Student: The target is an antitoxin Xre/MbcA/ParS-like toxin-binding domain-containing protein from Microvirga.

Target sequence: MSETFTPYTKTHTDLLLEKAIIHLDSQINGLRSLKGSGPEIAAVIGKAHEVFGDLGALWLVRHNQVLQSVPLDIILQGKMDRVLQLLSQIEYGVYI

Starting nanobody, numbered sequentially along the chain: QVQLVESGGGSVQAGGSLRLSCAASGSLSSFKLLAWFRQAPGKGREGVAVIGRNINYADAVKGRFTISQDNAKNTLYLQMNSLKPEDTAMYYCAASKGYPFYVGIVGPEDMDYWGQGTQVTVSS

Predicted complex (target, then binder):
């Protein structure tokens, strides 16, 4: 009786790596697009740094499940208040 | 580099109290999160109490333990009352300079700095 387990192949693991690389490339491009931004965006970058520390800007360019979007995209749609509300929820929502 | 050093551990009978201290070489007020974790033999490191914008406790210790911070003494405390044998563990203080990217339960992976721990043993 043969088993039914399917081991990962080299091609499957290369595809998994490609997905991760694509996600990182998207985040890098998002970060680059923030360089030289006006004062409103600079303030949000500063707030993210204050909340999360040195790599806080990564939060702005990653998909967020609560927003169901990238925070930067929400800001560019003119809905910065939603992003600021979520940052407050994160600061006050630390459980252990 | 910040150093954290715990003290105040020891042996106590069930129902007793202990107060743990965590001395920091750098300013405690520079951290966004200050926490106590514990690790029982053969188990993973689990959270006990955290100070961020609010103070929160693990369910198992809520009402019995109190985390506090004295910035003048640059010391984090854990007051442990009504101790039970299941509280027996190595207790660690921990700190982070930033909040996690999420709302929810923080774990050991969210902490930047750790003490070496102090043993608490509660006998029945």
């Amino acid at each position: 009786m043969s088993e039914t387990f399917t081991p990962y192949t080299k091609t499957h693991t290369d595809l998994l790596l490609e997905k991760a690389i694509i996600h990182l490339d998207s985040q890098i491009n998002g970060l680059r697009s923030l360089k030289g931004s006006g004062p409103e965006i600079a303030a949000v970058i500063g707030k993210a740094h204050e909340v999360f520390g040195d790599l806080g800007a990564l939060w702005l360019v990653r998909h967020n499940q609560v927003l169901q979007s990238v925070p930067l995209d929400i800001i560019l749609q003119g809905k910065m208040d939603r992003v600021l509300q979520l940052l407050s929820q994160i600061e006050y929502g630390v459980y252990i | 580099q910040v150093q954290l050093v715990e003290s105040g551990g020891g042996s106590v009978q069930a129902g007793g109290s202990l107060r743990l201290s965590c001395a920091a070489s750098g300013s405690l007020s520079s951290f966004k999160l200050l926490a106590w974790f514990r690790q029982a033999p053969g188990k993973g490191r689990e959270g006990v109490a955290v100070i961020g914008r609010n103070i929160n406790y693990a369910d198992a210790v809520k009402g019995r333990f109190t985390i506090s911070q004295d910035n003048a003494k640059n010391t984090l405390y854990l007051q442990m009352n009504s101790l039970k044998p299941e509280d027996t563990a190595m207790y660690y203080c921990a700190a982070s300079k930033g909040y996690p990217f999420y709302v929810g339960i923080v774990g050991p992976e969210d902490m930047d700095y750790w003490g070496q721990g102090t043993q608490v043993t509660v006998s029945s």

Tutor: All structures and binding outcomes here are computed rather than measured.

Student: Is the G104A version a better binder than the starting design?

Tutor: G104, in the binder's CDR3, makes backbone hydrogen bonds with target G93 and Y95. Alanine is predicted to be far poorer, and no reliable complex emerges. This close backbone pairing probably needs glycine's small size or flexibility.

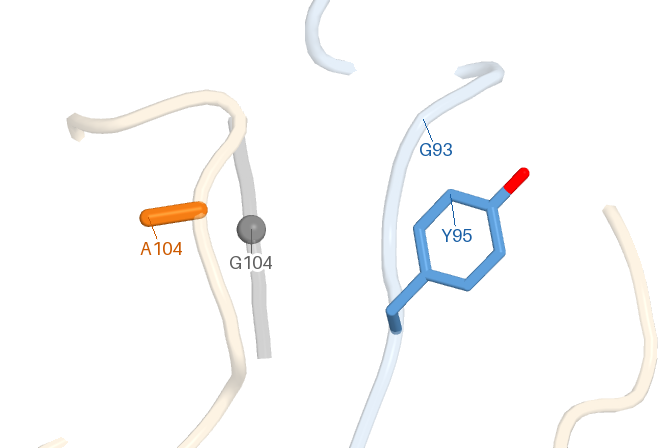
G104A beside target G93 and Y95, with the old side chain gray, the new one orange and target residues blue. Here and below, any dashes link polar atoms that lie close in one sampled model; the text goes by what most predictions agree on, which may be fewer bonds.

Student: Would I105L, next door, beat the starting design?

Tutor: I105 rests against target I96. The variant is predicted to fall short. Leucine also reaches target Y95, but binder G104 loses its bond to G93 and binder V106 its contact with I96. The different branching may shift the loop.

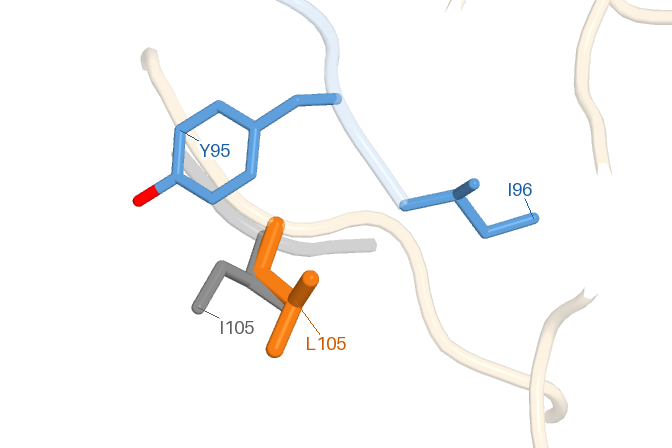
I105L with target Y95 and I96.

Student: Should I expect N54R with Y99F to boost binding?

Tutor: N54, in CDR2, hydrogen-bonds to the backbone of target Y92. Y99, in CDR3, pairs backbones with target V51 and packs against V51, E91 and V94. A boost is predicted, making this the current lead. R54 trades the hydrogen bond for packing on Y92, while F99 keeps every contact, so the hydroxyl seems dispensable on this partly nonpolar patch. Neither substitution can be credited alone.

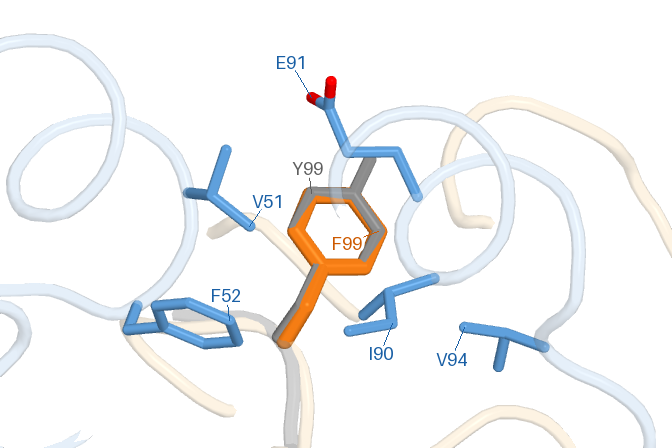
Y99F with target V51, F52, I90, E91 and V94.

Student: Tell me what V103H with G104L does to affinity.

Tutor: V103 lies against target Q89, I90 and G93, and G104 makes the backbone pairing. Predicted affinity drops sharply, with no dependable pose. Losing glycine could explain that, as with alanine, so we learn little about histidine.

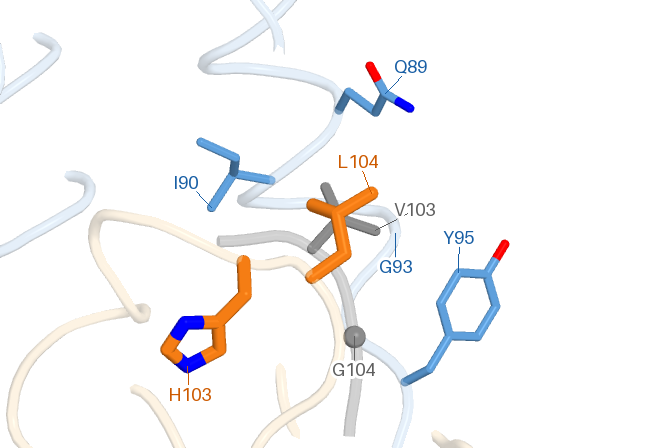
G104L and V103H with target Q89, I90, G93 and Y95.

Student: Will R54T with N56F let the binder engage more strongly?

Tutor: R54 leans on target Y92, while N56 hydrogen-bonds to the backbone of target V94 and touches Y95. The model says much less strongly, and cannot settle on a complex. Phenylalanine cannot make asparagine's side-chain hydrogen bond, though the shorter threonine may also matter.

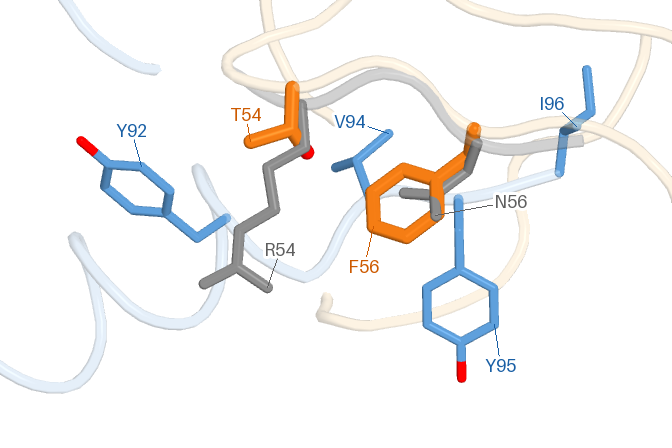
N56F and R54T with target Y92, V94, Y95 and I96.

Student: Is the version with R53N and F101M better than the current lead?

Tutor: R53, in CDR2, forms salt bridges with target E50 and E91 and packs on E91 and Y92, despite the like-charged K47 nearby. F101, in CDR3, meets target F52 and W59. It is predicted to be far poorer, without a trustworthy pose. Losing either the charge pairing or the aromatic packing could be responsible.

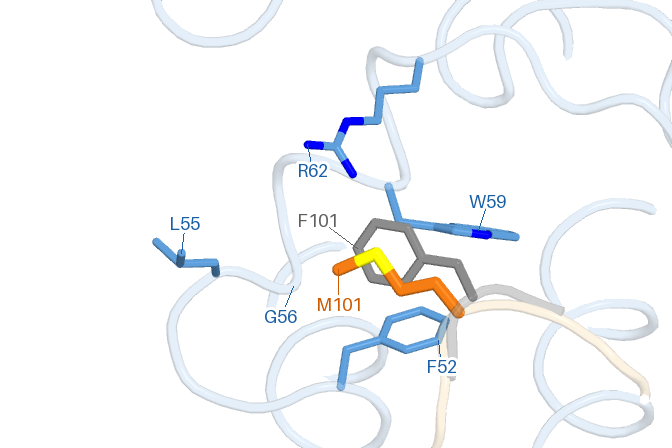
F101M with target F52, L55, W59 and R62.

Student: Would R53V with N56W beat the current lead?

Tutor: These replace the arginine bridging the target's glutamates and the asparagine bonded to its V94 backbone. The design is expected to fall far short, with no convincing complex. Hydrophobic side chains presumably leave those polar groups without partners.

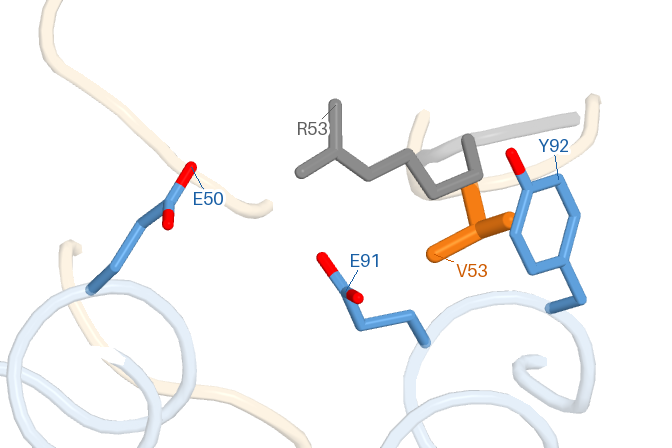
R53V laid onto the earlier design's pose, with target E50, E91 and Y92.

Student: Should I expect a boost from R53F with N56G?

Tutor: The same salt bridges and hydrogen bond are involved. Expect a steep decline, and again the pose is uncertain. Glycine adds no bulk, so crowding at 56 cannot explain both designs. Lost polar contacts could.

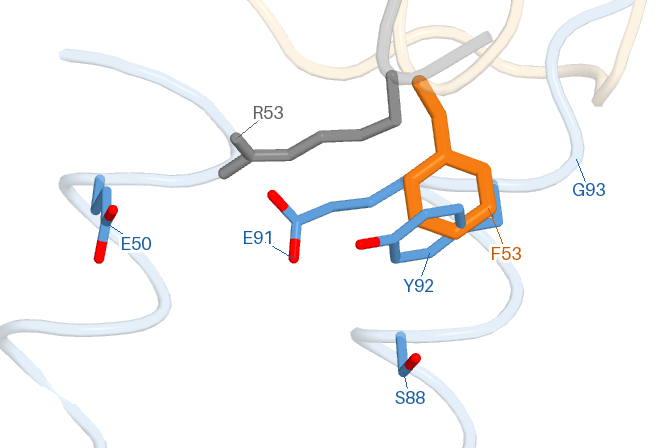
R53F laid onto the earlier design's pose, with target E50, E91 and Y92.

Student: What does V50I with R53W do to affinity?

Tutor: Binder V50, in CDR2, sits against target V94 and I96, and R53 supplies the salt bridges. Computed affinity falls greatly, and no clear pose remains. N56 is intact here, which strengthens the case for arginine at 53, though R53 is never replaced alone.

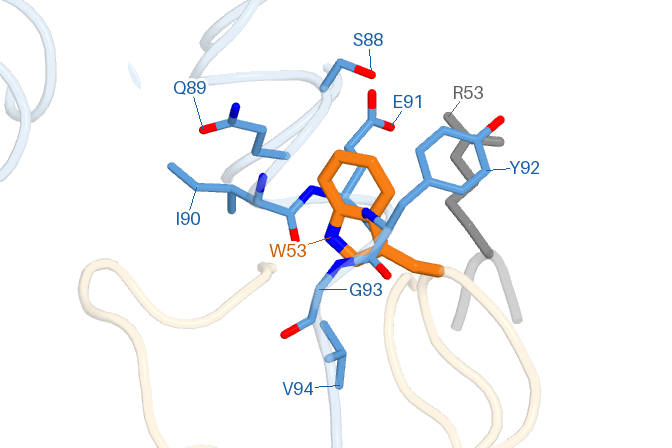
R53W laid onto the earlier design's pose, with target E91, Y92, G93 and V94.

Student: Will F101L alone let the binder engage more strongly?

Tutor: F101's ring packs against target F52 and W59. The prediction is much weaker engagement, with no reliable complex. Leucine is hydrophobic too, so this aromatic patch probably wants a broad, flat ring, which methionine also lacks.

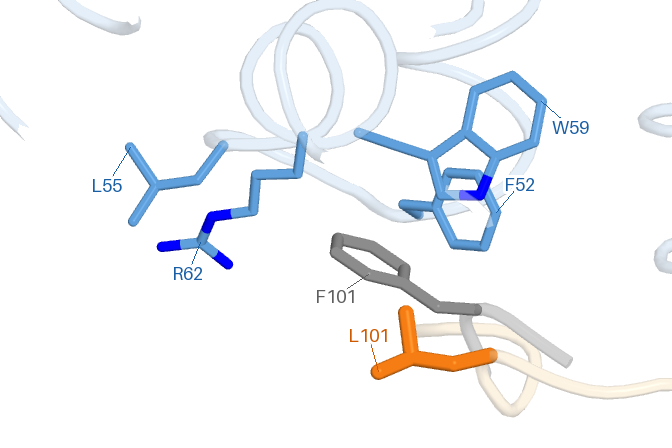
F101L with target F52, L55, W59 and R62.

Student: Is the P100H version a better binder?

Tutor: P100, in CDR3, only grazes target F52, I90 and V94. This version is predicted to be far poorer and has no credible pose. Such light contacts hardly explain that, but proline may hold the loop in shape between F99 and F101.

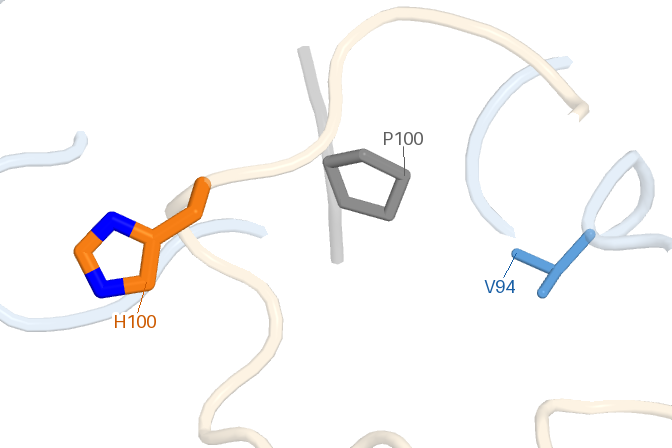
P100H laid onto the earlier design's pose, with target V94.

Student: Would Y102I with V103Q beat the current lead?

Tutor: Y102, in CDR3, brushes target I90, and V103 packs on Q89, I90 and G93. The design is predicted to fall short. I102 has no lasting contact and Q103 misses G93, although binder F101 gains packing on target L58 and a backbone hydrogen bond to W59. Polar glutamine may suit I90 less well, but the substitutions aren't separated.

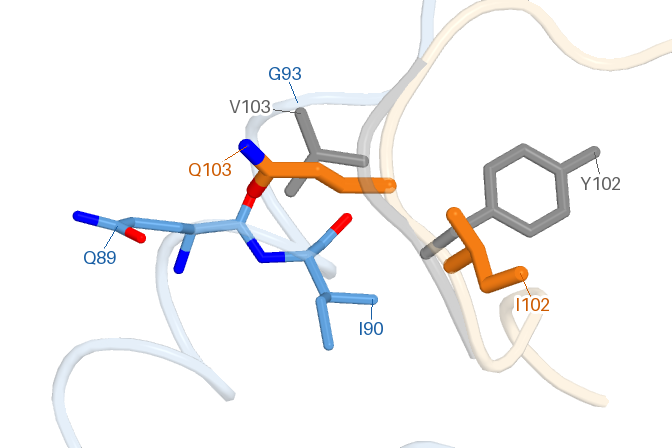
V103Q and Y102I with target Q89, I90 and G93.

Student: Should I expect K32Y with V50T to boost binding?

Tutor: K32, in CDR1, hydrogen-bonds to the backbone of target E50, and binder V50 touches target V94 and I96. A large decline is expected, with no settled complex. Tyrosine may forfeit that bond, or threonine's hydroxyl may sit badly among nonpolar neighbors.

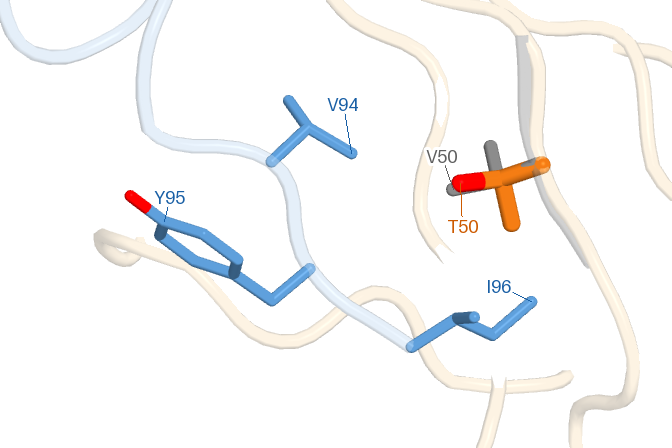
V50T laid onto the earlier design's pose, with target V94, Y95 and I96.

Student: Tell me what Y57W with G104V does to affinity.

Tutor: Y57, in CDR2, just reaches target I96, while G104 bonds to G93 and Y95. Predicted affinity is much lower, and the pose is unresolved. Valine joins alanine and leucine in suggesting that 104 tolerates no side chain, leaving tryptophan's effect unclear.

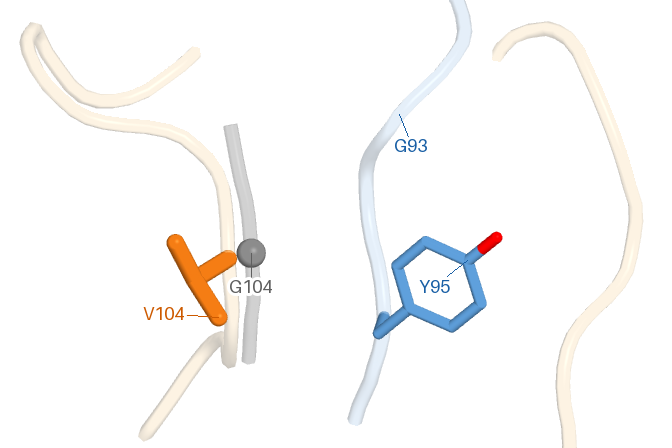
G104V with target G93 and Y95.

Student: Will L33V with P100A let the binder engage more strongly?

Tutor: L33, in CDR1, packs on target V94, which P100 also skims. Engagement is modelled as far weaker, with no dependable complex. Valine may be too short. Alanine is small where histidine was large, so losing proline's rigidity would fit both results at 100.

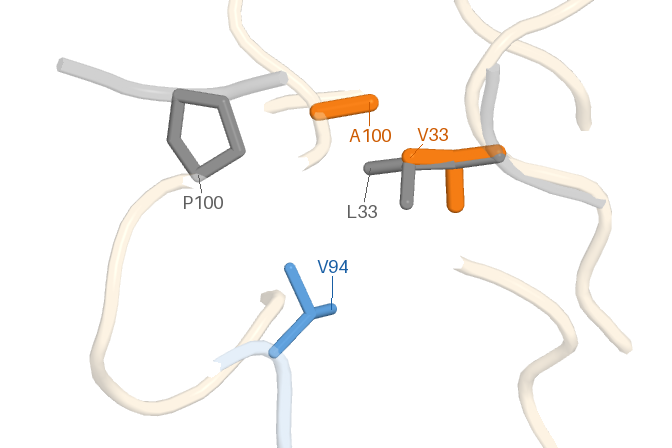
P100A and L33V laid onto the earlier design's pose, with target V94.

Student: Is the version with Y102F and I105K a better binder?

Tutor: Y102 brushes target I90, and I105 rests on I96. Yes, it is predicted to be better and becomes the current lead. F102 still brushes I90, and K105 packs on Y95 and I96. Binder F101 gains target L58 and a backbone bond to W59, while V103 and G104 lose their contacts with target G93.

Similar shifts appear with I105L or with Y102I and V103Q, both predicted to be poorer, so contacts don't explain the gain. Lysine may offer a nonpolar stem while its charge stays in water, but Y102F could equally be responsible.

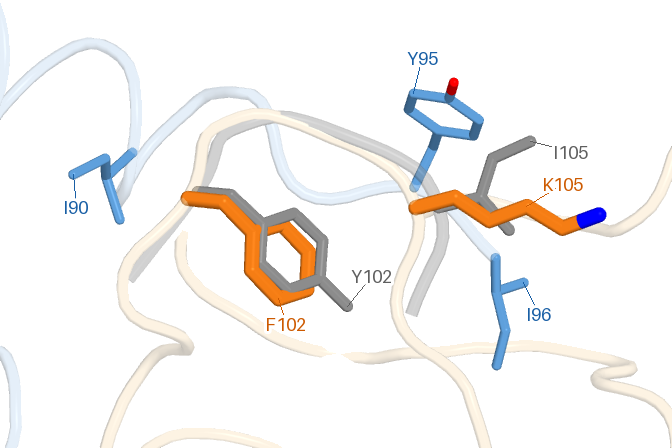
I105K and Y102F with target I90, Y95 and I96.

Student: Would S96R beat this current lead?

Tutor: Binder S96, in CDR3, has no steady contact with the target. The variant is predicted to come out ahead, so it becomes the current lead. Arginine makes no steady contact either. Binder V50 gains target Y95, while V106 loses target I96. The effect may be indirect, through loop shape or charge.

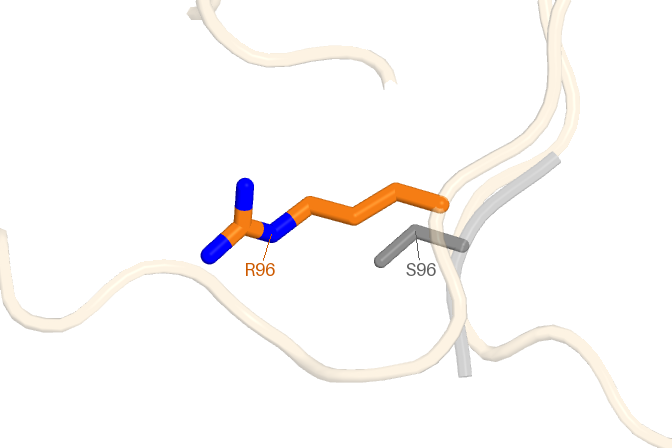
S96R, with no target residue close enough to be drawn.

Student: Should I expect F99I with V103Y to boost binding?

Tutor: F99 pairs backbones with target V51 and packs on V51, E91 and V94, while V103 touches Q89 and I90. Expect a large decline. I99 keeps the backbone bond but loses E91, and Y103 meets the same partners as valine. Binder R54 gains a hydrogen bond to target Y92's backbone, but binder V50 loses V94 and Y95. Isoleucine may lack a ring's reach, or tyrosine's bulk may displace the binder.

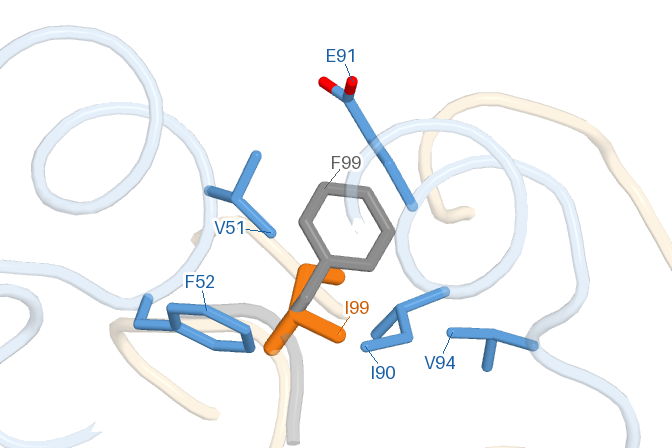
F99I with target V51, F52, I90, E91 and V94.

Student: What does L33W with Y57D do to affinity?

Tutor: L33 packs on target V94, and Y57 lightly touches I96. Predicted affinity drops steeply, with no convincing pose. Tryptophan may crowd V94, or aspartate may be unwelcome beside nonpolar I96.

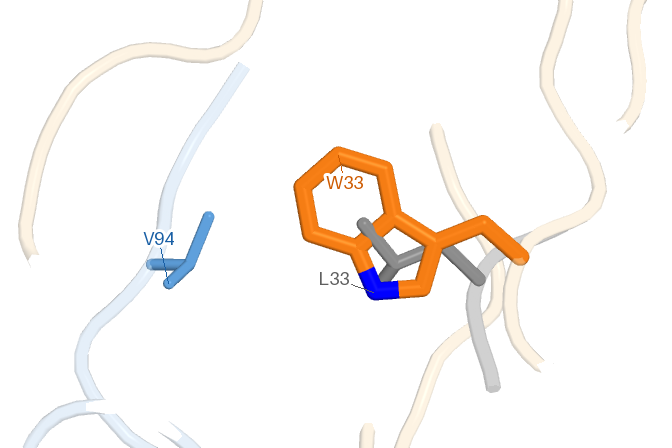
L33W with target V94.

Student: Which design is best overall?

Tutor: The one carrying N54R, S96R, Y99F, Y102F and I105K. It is predicted to bind far better than the start, with a confidently modelled interface.

Final sequence: QVQLVESGGGSVQAGGSLRLSCAASGSLSSFKLLAWFRQAPGKGREGVAVIGRRINYADAVKGRFTISQDNAKNTLYLQMNSLKPEDTAMYYCAARKGFPFFVGKVGPEDMDYWGQGTQVTVSS

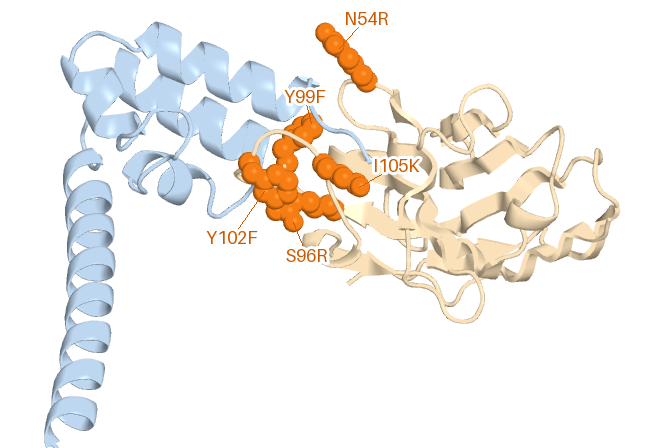
The final complex, with the target pale blue, the binder pale orange and side chains that differ from the start as orange spheres.

Student: What does this target want from a binder?

Tutor: The predictions favor gripping the target's tail, V94 to I96, with nonpolar side chains at binder L33, F37, V50 and V106, plus hydrogen bonds from N56 and the backbones of G104 and V106. They favor rings at binder 99, against target V51, E91 and V94, and at 101, against F52, L58, W59 and R62. Compact V103 suits target Q89 and I90, and positive R53 suits E91. R54, F102 and K105 come from favorable pairs, while R96 helps without a steady contact.

The clearest things to avoid are a side chain at 104, replacing P100, losing the ring at 101 and putting leucine at 105. Designs that remove R53's charge, or replace L33, V50 or N56, are also predicted to fare badly, though that evidence comes only from paired substitutions.